The target was a protein from Actinomycetota containing the N-terminal domain of a PadR transcription regulator. Its site combined helices bearing small and aromatic side chains with arginine-rich strands and loops.

Target sequence: MSTGLREPSFLILTALVNQPLHGYALLEAVEEASGGRVRPAVGSLYATLDRMAAQGWVAVAEEEVVNGRLRRTYEITAAGKSVLTAEVERMNSLVVEASRRLGFAPRPRRAGGVA

Starting design, a 71-residue minibinder: SLSEAEKRAKMRELLREFSAELAELAEKYPDEDELEDKQDEAWEEFDEEAFKIMPEEEVVDFIHDEYYGAR

Predicted structure:
């Protein structure tokens, strides 16, 4: 469930979890993270990054000139990781409940007082 | 085939026309969520035209430098 985050925002944060990325690499990482289903328009990527930066979820980690062109590298912040973690936990809880009602194993194991 | 200068000139013309469209969208759609949806649609149309001029990697660099890059 990602109703609290737009899908591109979720995928961008996911792509940035382990390393900062610049724009083109980020487009590729978002597509890979979505299993090939999502590749945002170039300007939409940057507009989304600007909005997430205003929320404090991402930041510019570095600016440098590469091949005569300015390049920004973006990184996820602690706040961005918190938001992403919260969304993942909510989605996981929903998956667990749906799986239980469908009769799936694996139900999360019986750790900690599971009924 | 177009020279690098000609490609940049075409891209700047395209971006100028598109920037006017973004300004109109911002006036027309005061709701932020709706505006974002419209802007995303507009950027998809921009990409369609831009990819006729240069490959995606070059478009990324162009938009970063000309529209979102530091000055």
């Amino acid at each position: 469930m990602s109703t609290g985050l737009r899908e591109p925002s979720f995928l961008i944060l996911t792509a940035l979890v382990n390393q900062p990325l610049h724009g083109y690499a980020l487009l590729e990482a978002v597509e890979e993270a979505s299993g090939g289903r999502v590749r945002p328009a170039v300007g939409s990527l940057y507009a989304t990054l600007d909005r997430m930066a205003a929320q404090g979820w991402v930041a510019v980690a570095e600016e440098e000139v590469v091949n005569g062109r300015l390049r920004r590298t973006y990184e996820i912040t602690a706040a961005g990781k918190s938001v992403l973690t919260a969304e993942v936990e909510r989605m996981n809880s929903l998956v667990v409940e749906a799986s239980r009602r469908l009769g799936f194993a694996p139900r999360p194991r019986r750790a900690g007082g599971v009924a | 085939s177009l020279s690098e200068a000609e490609k940049r000139a075409k891209m700047r013309e395209l971006l100028r026309e598109f920037s006017a469209e973004l300004a109109e969208l911002a006036e027309k759609y005061p709701d932020e969520d709706e505006l974002e949806d419209k802007q995303d649609e507009a950027w998809e149309e921009f990409d369609e035209e831009a990819f006729k001029i240069m490959p995606e990697e070059e478009v990324v660099d162009f938009i970063h430098d000309e529209y979102y890059g530091a000055r």

On the target, V42, G43, S44, Y46 and A47 formed the middle of the site, with Y24, L70 and the arginines R6, R39, R51, R69, R71 and R72 around them. The binder met this surface with its second and third helices. Every structure here, and every gain, loss or lack of change, was computed rather than measured.

The first variant combined E57W and A70Q, and predicted binding was essentially unchanged. In helix 3, tryptophan rested against the target's Y24 as glutamate had, while loop position 70 gave up a marginal contact with the target's R72. The larger ring seemed to add little, and neither substitution was kept.

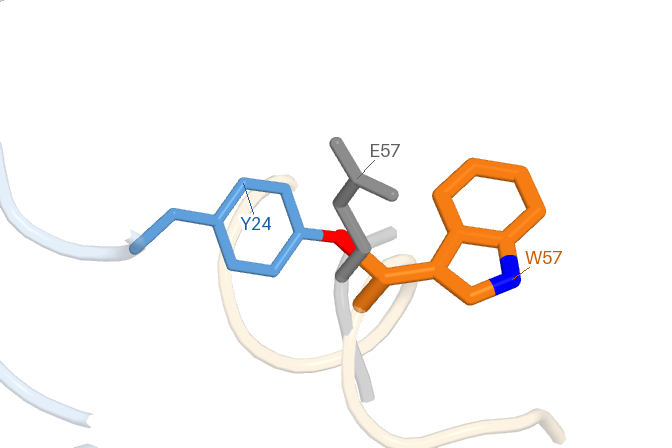
E57W beside the target's Y24, with the old side chain in gray, the new one in orange and target residues in blue. Each close-up shows one of several predicted models, with close polar atoms joined by dashes; only those that persist from model to model count as bonds in the text.

E56L with G69Y came out about level with the starting design in the prediction and was set aside. Leucine in helix 3 stayed against the target's Y24 but lost the salt bridge to R39, while the new loop tyrosine lay against the target's R72. Either both changes mattered little, or a loss and a gain cancelled.

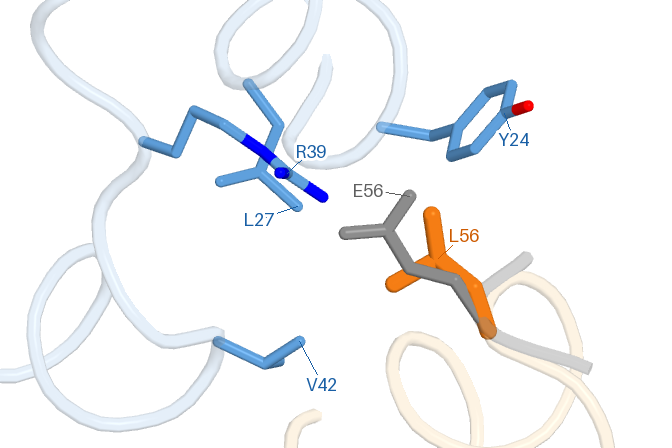
E56L among the target's Y24, L27, R39 and V42.

E36L, alone in helix 2, improved predicted binding. Glutamate had formed salt bridges with the target's R6 and R51, whereas leucine packed against both. Arginine has a hydrocarbon stem below its charged tip, and covering that surface may have been worth more than ion pairs competing with water. This variant became the best design so far.

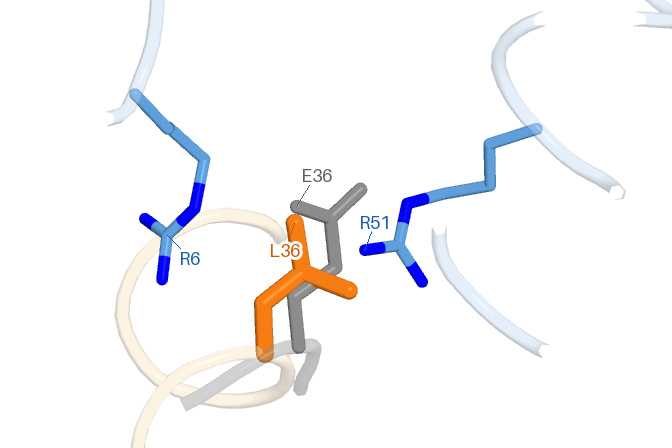
E36L with the target's R6 and R51.

Adding E58K and F62L in helix 3 reduced predicted binding. Both original residues had only grazed the target's R69, and neither replacement held a steady contact. Nearby, the binder gained packing on the target's Y46 and R72, but its D61 lost a salt bridge to R71. A lysine near these arginines may have been unfavorable, though its effect was not separated from that of F62L.

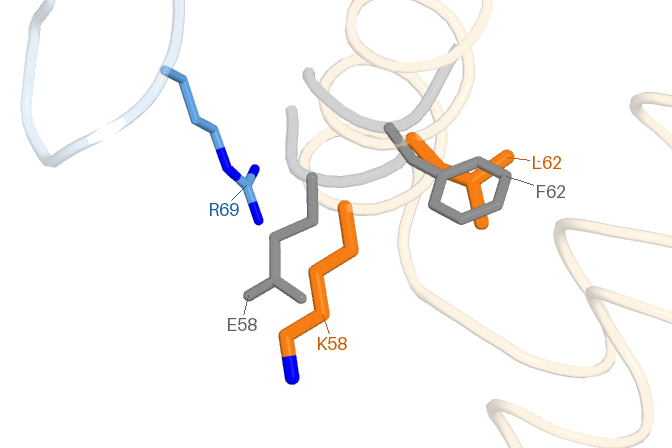
F62L and E58K near the target's R69.

The variant with E56Q and F62D came out far behind in the prediction. Glutamine stayed on the target's Y24 and hydrogen-bonded to R39 in place of the salt bridge, while aspartate gained a salt bridge to the target's R69. These contacts did not explain so large a drop. One possibility was that F62 supported the binder's own fold in a way a small charged residue could not.

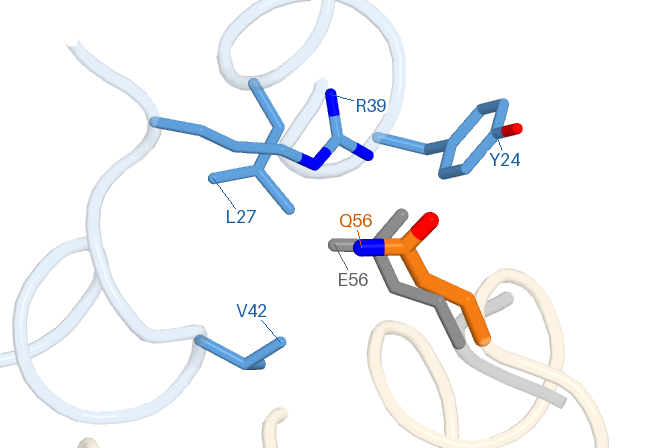
E56Q with the target's Y24, L27, R39 and V42.

Predicted binding was reduced when L36A was paired with E57S. Alanine still touched the target's R6 but no longer reached R51, and serine kept only a faint contact with the target's Y24. The binder's D33 also lost its salt bridge to R6. Both shorter side chains covered less of the target, so either could have contributed.

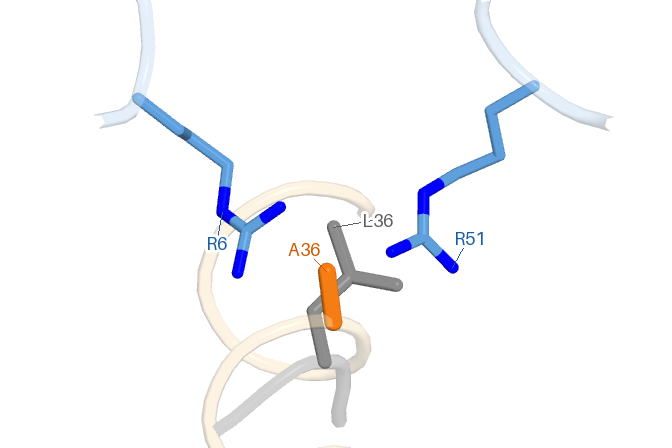
L36A beside the target's R6 and R51.

H64Y in helix 3, together with G69R in the following loop, left predicted binding about the same. Histidine had packed among the target's Y46, L70 and R71 and hydrogen-bonded to the L70 backbone. Tyrosine packed among Y46, L70 and R72 and hydrogen-bonded to the target's E63 and R72, while the new arginine touched L70. The rearranged contacts brought no net benefit, and E36L remained the only substitution carried forward.

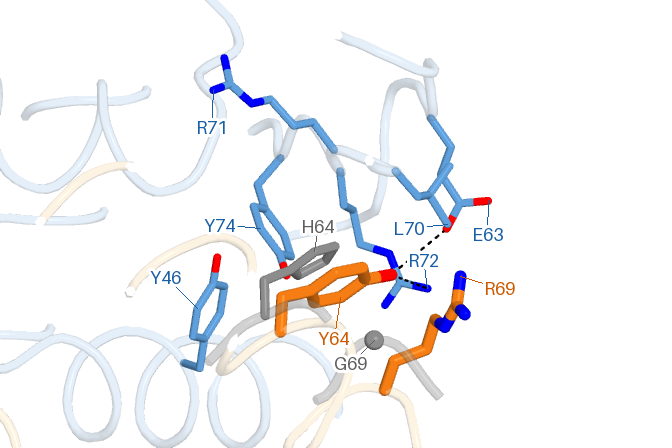
H64Y and G69R with the target's Y46, E63, L70, R71, R72 and Y74.

With E56K and E57P, the design fell behind in the prediction. Both positions lost their hold on the target's Y24, and the salt bridge to R39 disappeared. Lysine would be expected to repel R39, and proline can disturb a helix, so either might have loosened this part of helix 3.

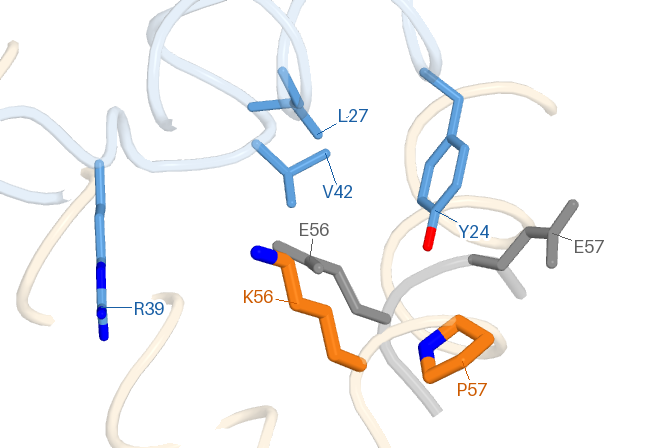
E56K and E57P near the target's Y24, L27, R39 and V42.

H64F alone made no appreciable difference to predicted binding, so the best design so far stood. Phenylalanine kept the packing against the target's Y46 and L70, exchanged R71 for R72 and gave up the hydrogen bond to the L70 backbone. Together with the tyrosine variant, this suggested that the pocket accepted different aromatic rings without requiring that bond.

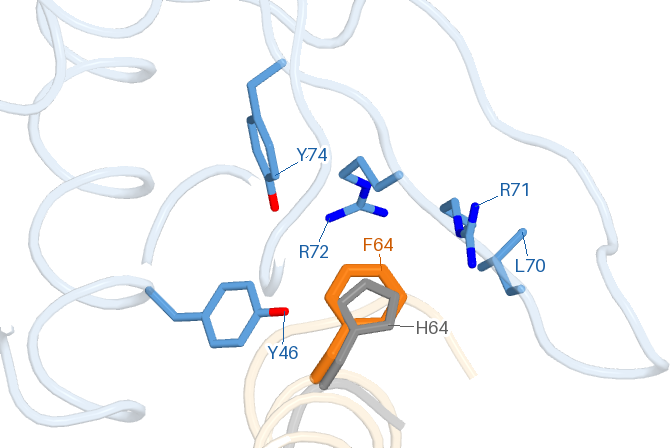
H64F among the target's Y46, L70, R71, R72 and Y74.

D40S in helix 2 reduced predicted binding. Aspartate had made both a salt bridge to the target's R6 and a hydrogen bond to S44, whereas serine scarcely reached S44. Unlike the glutamate one turn away at position 36, this acid appeared to be useful for its charge and reach.

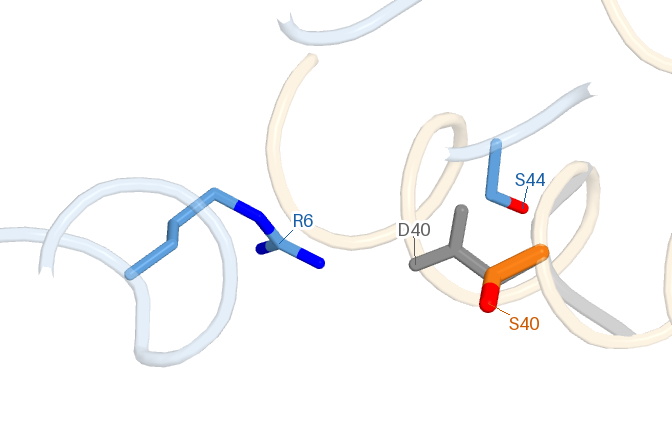
D40S with the target's R6 and S44.

Farther along helix 2, D47K greatly reduced predicted binding. Aspartate had fitted against the target's A41 and V42 and hydrogen-bonded to the V42 backbone. With lysine, the binder could not be placed reliably, so its new contacts were unknown. Losing a hydrogen-bond acceptor and adding positive charge at an arginine-rich site were both plausible causes.

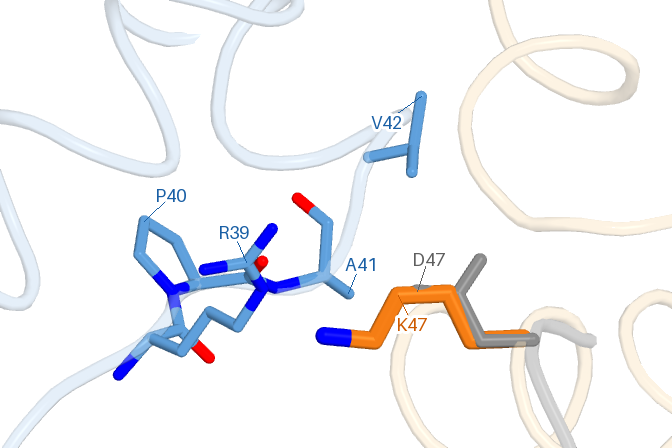
D47K laid onto the earlier design's pose, beside the target's R39, P40, A41 and V42.

D47M also came out far behind in the prediction, again leaving the binding arrangement uncertain. Because methionine is uncharged, repulsion alone could not account for both results. The likelier common cause was loss of the short carboxylate that engaged the target's V42 backbone, a role that hydrophobic bulk apparently could not fill.

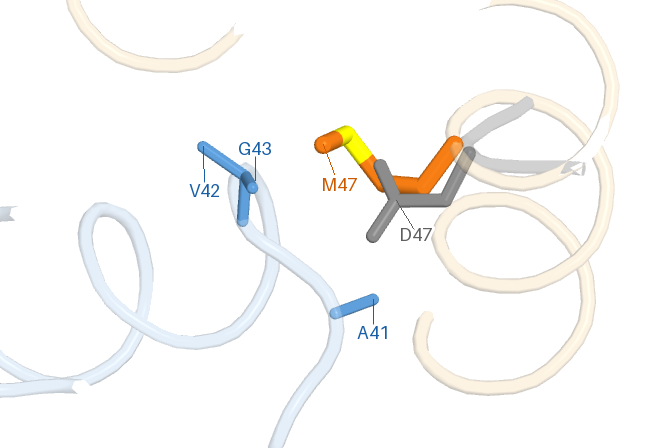
D47M laid onto the earlier design's pose, beside the target's A41, V42 and G43.

Combining E44I in helix 2 with D61A in helix 3 reduced predicted binding. Position 44 only brushed the target's A41, before and after. Alanine at 61 still met the target's R69 but lacked the salt bridge to R71, and the binder's V60 lost contact with G23. The missing ion pair offered a reasonable explanation, although D61A was never tested alone.

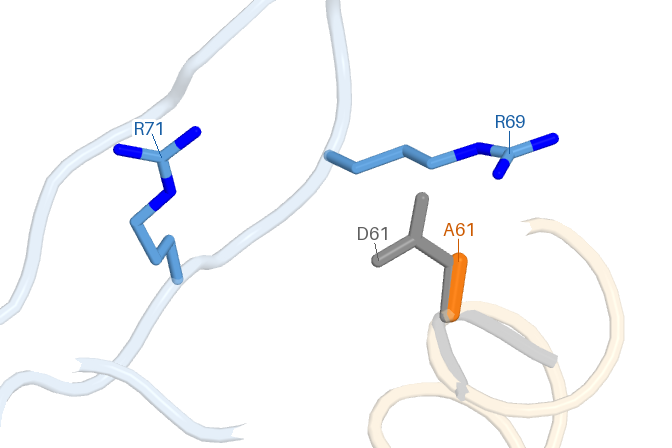
D61A next to the target's R69 and R71.

W43L with D61W put the design far behind in the prediction. Leucine in helix 2 still lay over the target's G43 and S44. Tryptophan at 61 spread across the target's V66, R69, L70 and R71, at the cost of the R71 salt bridge. That wider contact did not translate into a gain, perhaps because the charge was needed, or because leucine covered the G43 surface less well than a broad ring.

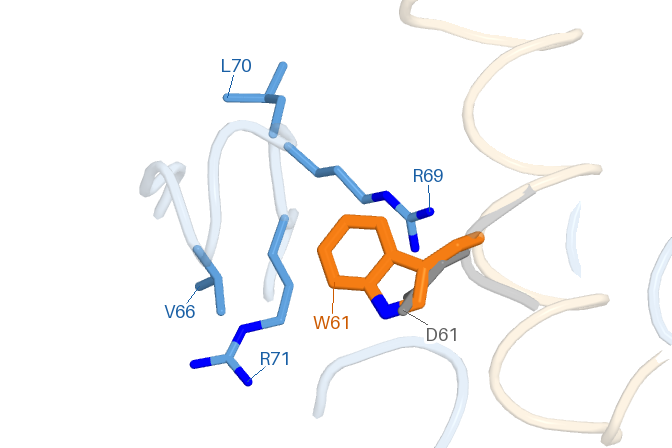
D61W with the target's V66, R69, L70 and R71.

The pairing of F18V and Y68F came out ahead in the prediction. Position 18, in helix 1, had no lasting target contact with either side chain. In helix 3, phenylalanine kept tyrosine's packing on the target's Y46 and A47 and also reached G43. Removing the hydroxyl may have let the ring settle onto this largely nonpolar patch, but an indirect effect of F18V remained possible. Both joined E36L in the best design so far.

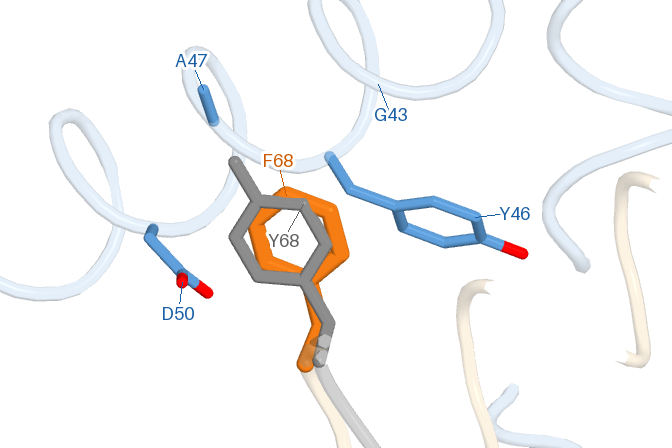
Y68F among the target's G43, Y46, A47 and D50.

On that background, I63V with H64F improved predicted binding, and both were kept. Valine preserved the contact with the target's V42, while phenylalanine packed among Y46, L70 and R72 without histidine's backbone hydrogen bond. The backbone of the binder's V60 gained a hydrogen bond to the target's Y46. Since H64F alone had been neutral earlier, the gain could have come from the smaller valine, from the neighbors acting together, or from the changed background.

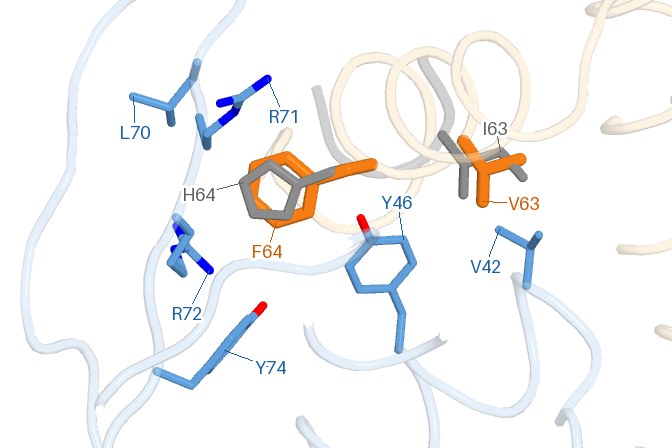
H64F and I63V with the target's V42, Y46, L70, R71, R72 and Y74.

This variant, carrying F18V, E36L, I63V, H64F and Y68F, was the best overall, and it came out far ahead of the starting design in the prediction, with a confidently modelled interface.

Final sequence: SLSEAEKRAKMRELLREVSAELAELAEKYPDEDELLDKQDEAWEEFDEEAFKIMPEEEVVDFVFDEYFGAR

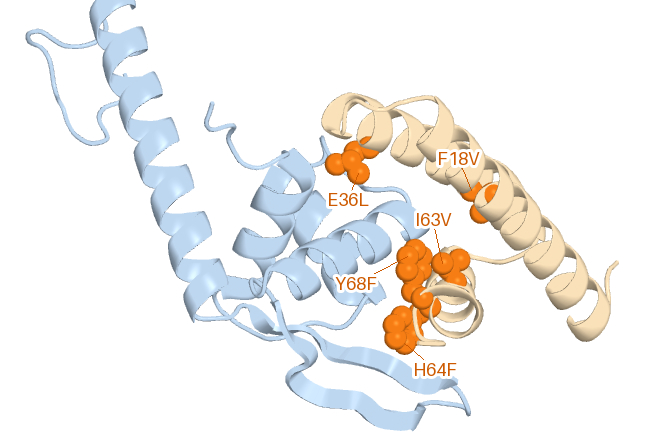
The whole final complex, with the target in pale blue, the binder in pale orange and side chains that differ from the start as orange spheres.

For this target, the predictions favored nonpolar packing combined with well-placed acids. On the binder's helix 2, single substitutions gave the clearest guidance: aspartate at 47 for the target's V42 backbone, aspartate at 40 for R6 and S44, and leucine at 36 against R6 and R51. On helix 3, the favored arrangement put valines at 60 and 63 against the target's V42 and phenylalanines at 64 and 68 around Y46, although position 60 was never varied and the gains came in pairs.

Less certainly, the predictions favored keeping the binder's W43, D61 and F62, along with side chains at 56 and 57 that reached the target's Y24. They argued against replacing D47, trimming side chains that reached the target's arginines, or exchanging acids for lysine near this positively charged site.